The target is soluble cytochrome b562 from Vibrio.

Target sequence: MKKIIPIAALVMSAQVFASDFDLKATMKQMKMEFKQAAQAEEITDMQSALLNLSELIEQSKRGDYPPEKYDLYQEGFNKLSVAIDSVEAKLDAGDLNAAKAELKMVDDLRVEYHDKRNPSIWSKIFG

Starting binder: DAEWLLALGDELLDEAFEGEDGEFDADDPEFFFMLLLAIFAKENGKEAADRVLEDFIRRFEERRQ

All structures and outcomes here are computed predictions, untested by experiment.

Q: In round 1, how does p.Phe31Arg in binder helix 2 compare with the starting design, the first reference?

A: It ranks far worse and is dropped. Phe31 rests against target Lys31, Phe34, Lys35 and Arg110, whereas the arginine variant cannot be placed reliably. A positive charge probably suits these mostly positive neighbours poorly.

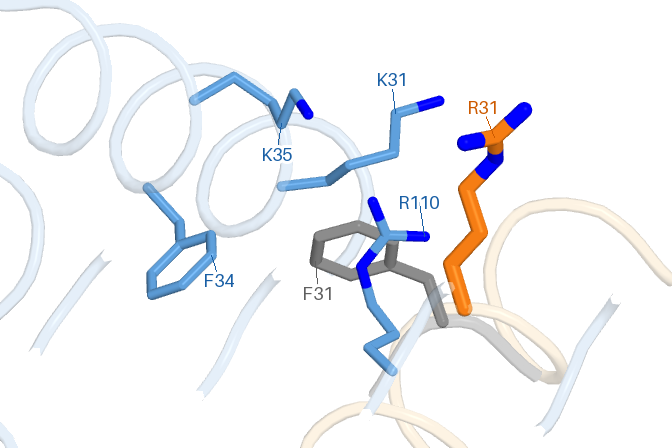
Binder p.Phe31Arg, with the old side chain gray, the new one orange, and target Lys31, Phe34, Lys35 and Arg110 blue. Dashes in these pictures mark polar contacts in a single prediction; the description keeps to bonds found in a majority of the models.

Q: What does p.Phe31Trp do at the same binder position?

A: Predicted affinity increases, making this the reference. Tryptophan keeps target Lys31, Phe34 and Arg110 as partners, though not Lys35. Its larger ring may better cover the target's phenylalanine and the carbon stems of the charged side chains.

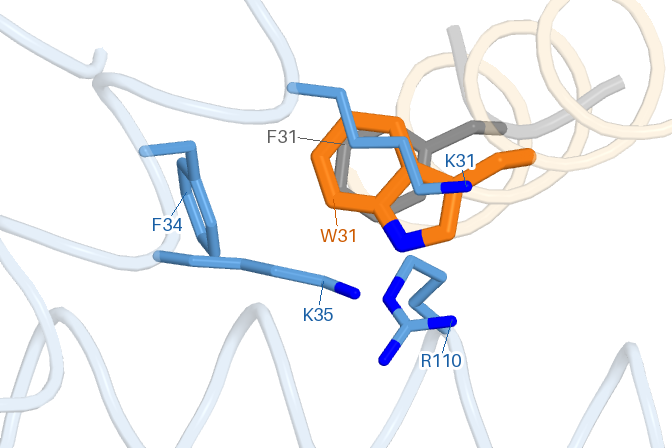
Binder p.Phe31Trp beside target Lys31, Phe34, Lys35 and Arg110.

Q: How does p.Trp4Phe in binder helix 1 fare?

A: It scores below the reference, so Trp4 stays. Tryptophan lies against target Leu72, Glu75, Gly76 and Lys79; phenylalanine trades Glu75 and Lys79 for Tyr73 and Phe77. The broader ring may better fill the space over the glycine.

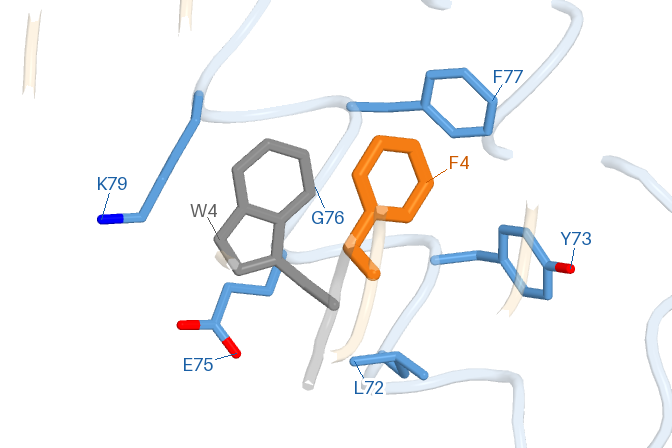
Binder p.Trp4Phe with target Leu72, Tyr73, Glu75, Gly76, Phe77 and Lys79.

Q: What follows from p.Leu12Lys, also in binder helix 1?

A: The modelled interaction gets weaker, and the reference stands. Leucine's hydrophobic contact with target Met27 disappears, and lysine only grazes Tyr73, Ile125 and Phe126. A charge seems ill suited to these largely nonpolar surroundings.

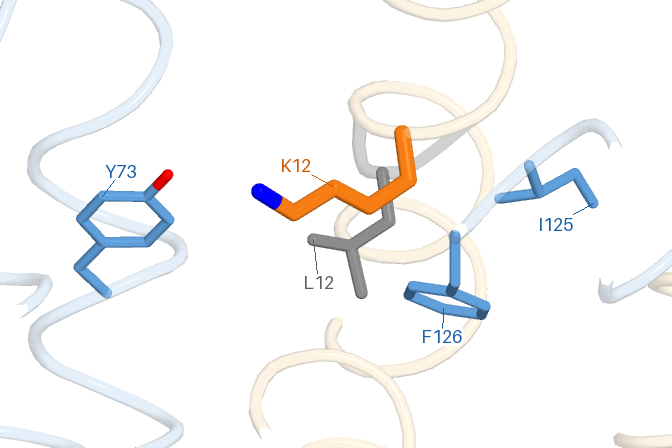
Binder p.Leu12Lys near target Tyr73, Ile125 and Phe126, with the old binder laid onto the new pose.

Q: What happens when round 5 combines p.Leu8Asp and p.Glu11Val in binder helix 1 with p.Ala49Val in helix 3?

A: The design is far inferior by the score and is discarded. All three positions still touch a target tyrosine, but position 8 loses target Gly76 and Phe77, while position 11 loses Leu23 and its hydrogen bond to Tyr73. Burying aspartate in place of leucine is a plausible cost, though no change is isolated.

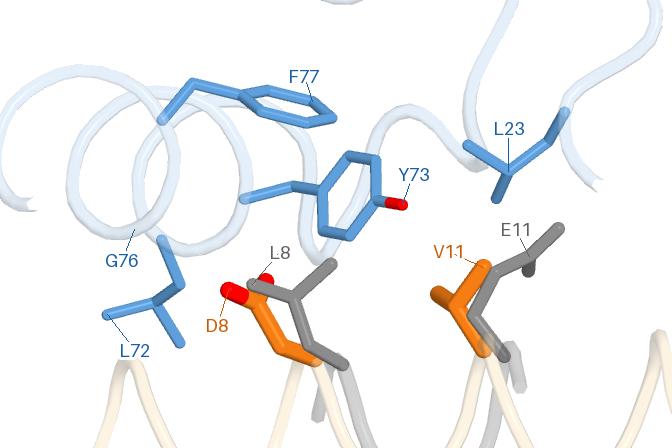
Binder p.Glu11Val and p.Leu8Asp with target Leu23, Leu72, Tyr73, Gly76 and Phe77.

Q: Where does p.Asp50Ile in binder helix 3 rank?

A: It ranks worse, so Asp50 remains. Aspartate forms a hydrogen bond with target Tyr113 and a salt bridge with Lys116. Isoleucine can make neither and merely brushes Tyr113, which likely explains the decline.

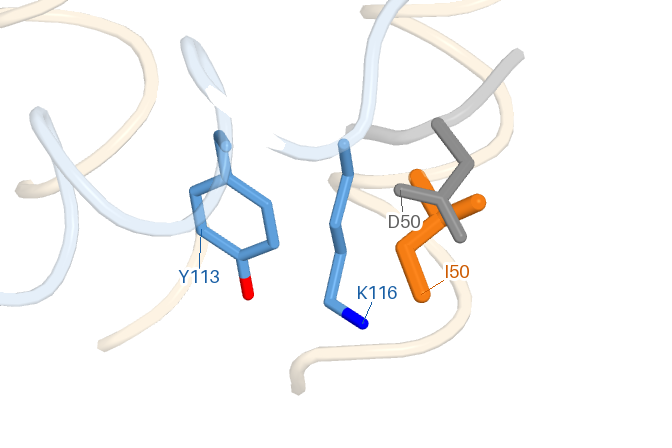
Binder p.Asp50Ile beside target Tyr113 and Lys116.

Q: How does the binder respond to p.Trp4Asn, p.Trp31Asp and p.Asp50Trp, one in each helix, plus p.Asp25Glu in a loop?

A: Predicted affinity decreases sharply, and none is kept. With no trustworthy pose, the new contacts are unknown. The changes remove both interface tryptophans and Asp50's polar bonds, and alter the residue whose backbone hydrogen bond involves target Lys24, so the cause may be shared.

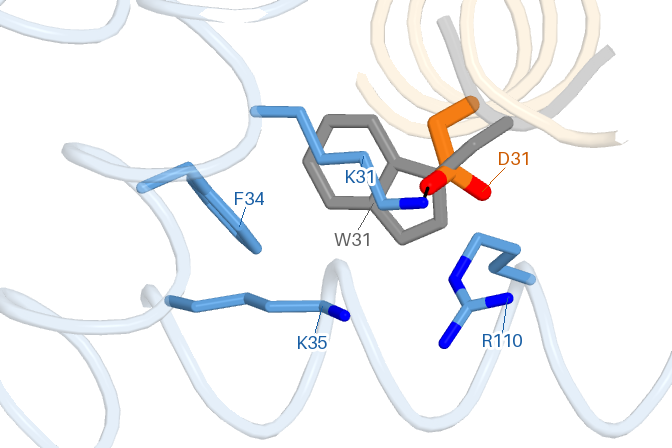
Binder p.Trp31Asp with target Lys31, Phe34, Lys35 and Arg110.

Q: What about p.Asp25Gln in that binder loop, with p.Leu35Glu and p.Ile39Leu in helix 2?

A: This scores far below the reference and is set aside, again without a dependable pose. In the reference, Leu35 meets target Phe34 and Arg110, and Ile39 meets Leu80 and Ala83. A buried glutamate at 35 is a likely culprit, but the other changes may contribute.

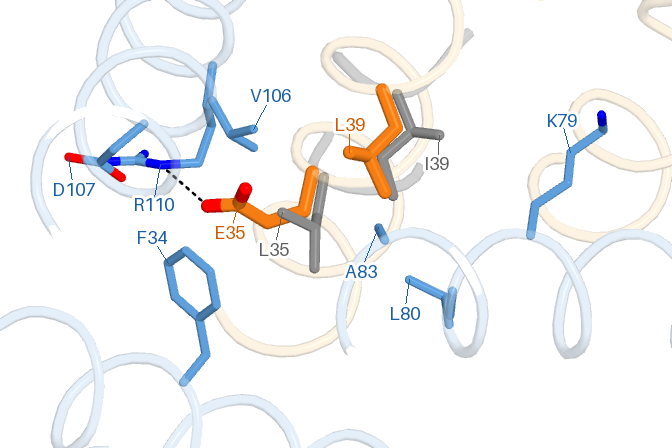
Binder p.Leu35Glu and p.Ile39Leu amid target residues including Phe34, Leu80, Ala83 and Arg110.

Q: In round 9, what is the effect of p.Pro29Ala, early in binder helix 2?

A: The modelled interaction gets stronger, and this becomes the reference. Proline touches target Met27, while alanine only skims Phe126, so the local contacts explain little. Alanine may let the helix settle differently: binder Leu13 and Ala16 now reach target Phe126, and binder Glu15 gains a salt bridge to target Lys24.

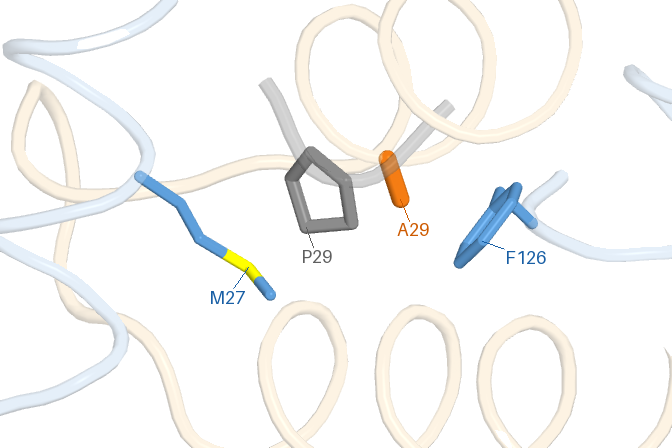
Binder p.Pro29Ala with target Met27 and Phe126.

Q: How do p.Leu8Arg and p.Glu15Leu in binder helix 1, p.Phe24Leu in the loop and p.Lys42Met in helix 2 fare together?

A: They rank worse and are not carried forward. Arg8 hardly reaches target Tyr73 and Phe77, while positions 15 and 42 lose salt bridges to target Lys24 and Glu102. Leu24 keeps target Met27, and Met42 lies along Met105, Val106 and Leu109, apparently without making up for the losses.

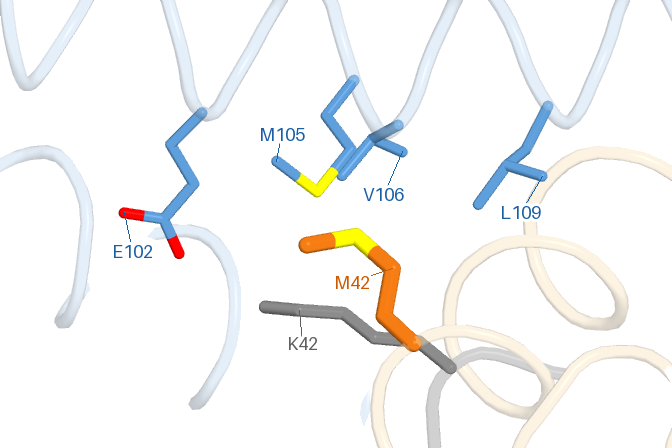
Binder p.Lys42Met beside target Glu102, Met105, Val106 and Leu109.

Q: What comes of p.Glu11Val in binder helix 1, p.Phe24Asp in the loop and p.Lys46Met in helix 3?

A: Predicted affinity decreases, leaving the reference in place. Val11 cannot hydrogen bond to target Tyr73, Asp24 gives up the ring's contacts with target Lys24 and Met27, and Met46 keeps target Leu109 but loses the salt bridge to Glu112. Any of these could matter.

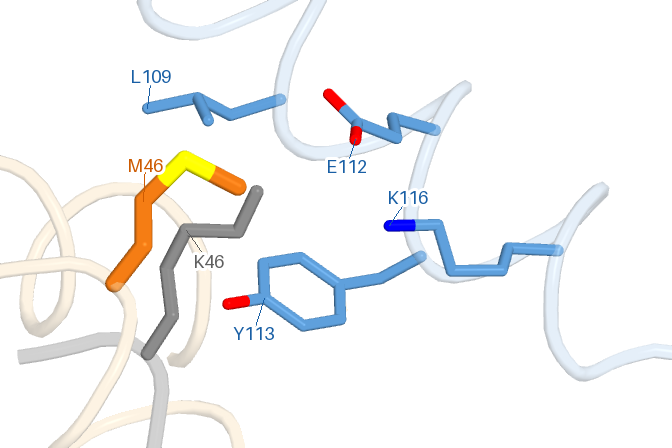
Binder p.Lys46Met with target Leu109, Glu112, Tyr113 and Lys116.

Q: How does p.Gly22Trp in the binder loop compare?

A: It ranks about level and is not adopted. Glycine scarcely meets target Lys28, whereas tryptophan rests on Phe126. Meanwhile binder Leu8 loses target Gly76 and Phe77, so gains and losses may cancel.

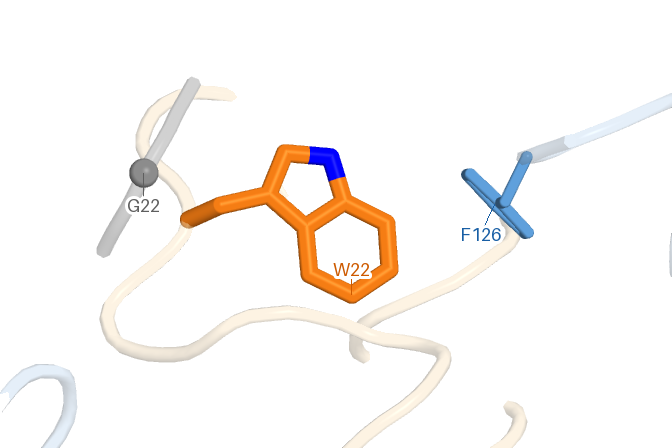
Binder p.Gly22Trp near target Phe126, with the old binder overlaid on the new pose.

Q: And p.Glu11Trp in binder helix 1?

A: Predicted affinity is essentially unchanged, so Glu11 stays. Tryptophan retains target Leu23 and Tyr73 and adds Lys24 and Met27, but forfeits the hydrogen bond to Tyr73. The extra packing may only offset what is lost.

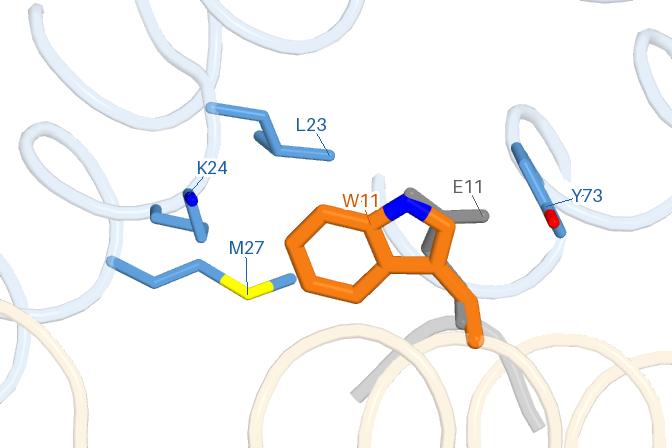
Binder p.Glu11Trp with target Leu23, Lys24, Met27 and Tyr73.

Q: What does round 14 yield with p.Leu13Ala and p.Phe17Glu in binder helix 1 and p.Met34Leu in helix 2?

A: The result is superior by the score, and all three enter the reference. Ala13 still touches target Phe126, while Glu17 lets go of it. Leu34 keeps methionine's partners, target Tyr113 and Trp122, and adds Arg110 and His114. Branched leucine may fit this aromatic patch more snugly, though the gain belongs to the set.

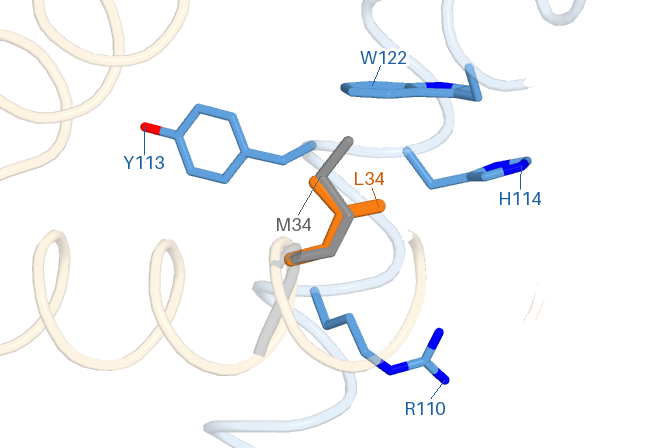
Binder p.Met34Leu beside target Arg110, Tyr113, His114 and Trp122.

Q: What does the binder loop change p.Phe24Leu do alone?

A: It scores about the same, and the reference holds. Leucine keeps target Met27 and exchanges Lys24 for Leu23, suggesting that a hydrophobic side chain here need not be aromatic.

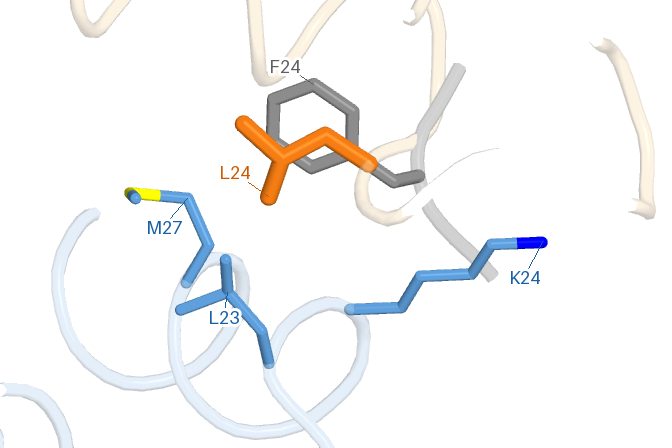
Binder p.Phe24Leu with target Leu23, Lys24 and Met27, the old binder superimposed on the new pose.

Q: What if p.Phe24Leu comes with p.Asp27Glu in binder helix 2, and p.Leu53Glu and p.Asp55Glu in helix 3?

A: The combination ranks better and becomes the reference. Where Leu53 touches only target Trp122, Glu53 adds Tyr113 and salt bridges to Lys116 and Arg117. Position 27 still just grazes target Lys31, position 55 has no lasting contact, and Leu24 alone is neutral. Charge pairing at 53 is therefore the likeliest explanation, although it is not tested separately.

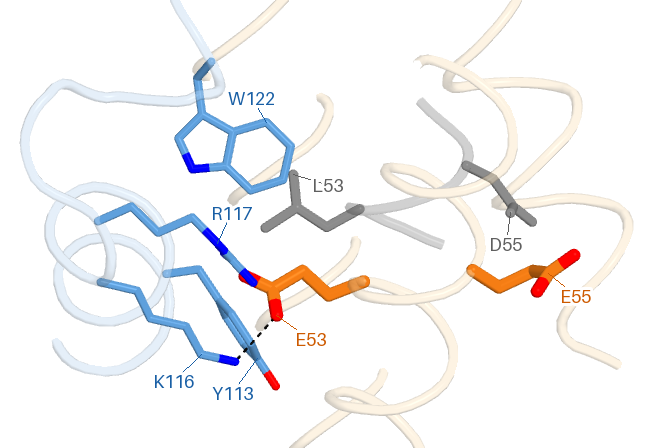
Binder p.Leu53Glu and p.Asp55Glu with target Tyr113, Lys116, Arg117 and Trp122.

This last reference is the best design overall and ranks far better than the start. It carries p.Leu13Ala, p.Phe17Glu, p.Phe24Leu, p.Asp27Glu, p.Pro29Ala, p.Phe31Trp, p.Met34Leu, p.Leu53Glu and p.Asp55Glu.

Final binder: DAEWLLALGDELADEAEEGEDGELDAEDAEWFFLLLLAIFAKENGKEAADRVEEEFIRRFEERRQ

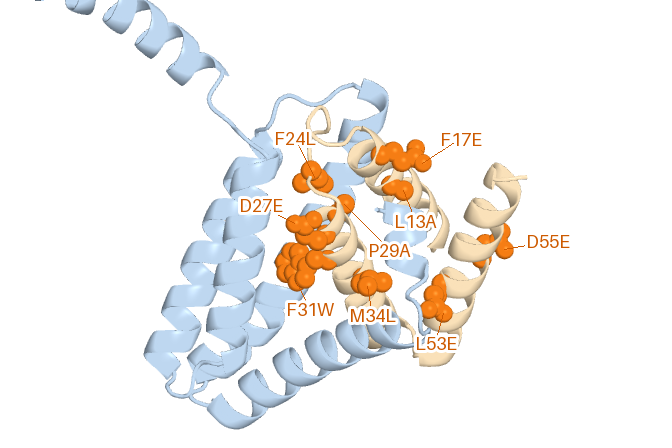
The final complex, with the target pale blue, the binder pale orange and side chains that differ from the start as orange spheres.

Against this target, the predictions favor a hydrophobic face on binder helix 2: tryptophan at 31 against target Phe34 and Arg110, supported by nonpolar residues at 32, 34, 35, 38 and 39, with alanine preferred to proline at 29. In helix 1 they favor tryptophan at 4 over target Gly76, and leucine at 12 and probably 8. Binder position 24 accepts leucine or phenylalanine.

Around this core, they favor complementary polar groups: binder Asp50 by target Tyr113 and, on evidence from combined changes only, glutamate at 53 facing target Lys116 and Arg117, and lysines at 42 and 46 facing target Glu102 and Glu112. Extra bulk at binder positions 11 or 22 brings no predicted benefit. The models argue against removing Asp50's polar bonds and against placing charges at binder positions 12 and 31, and probably at 8 and 35.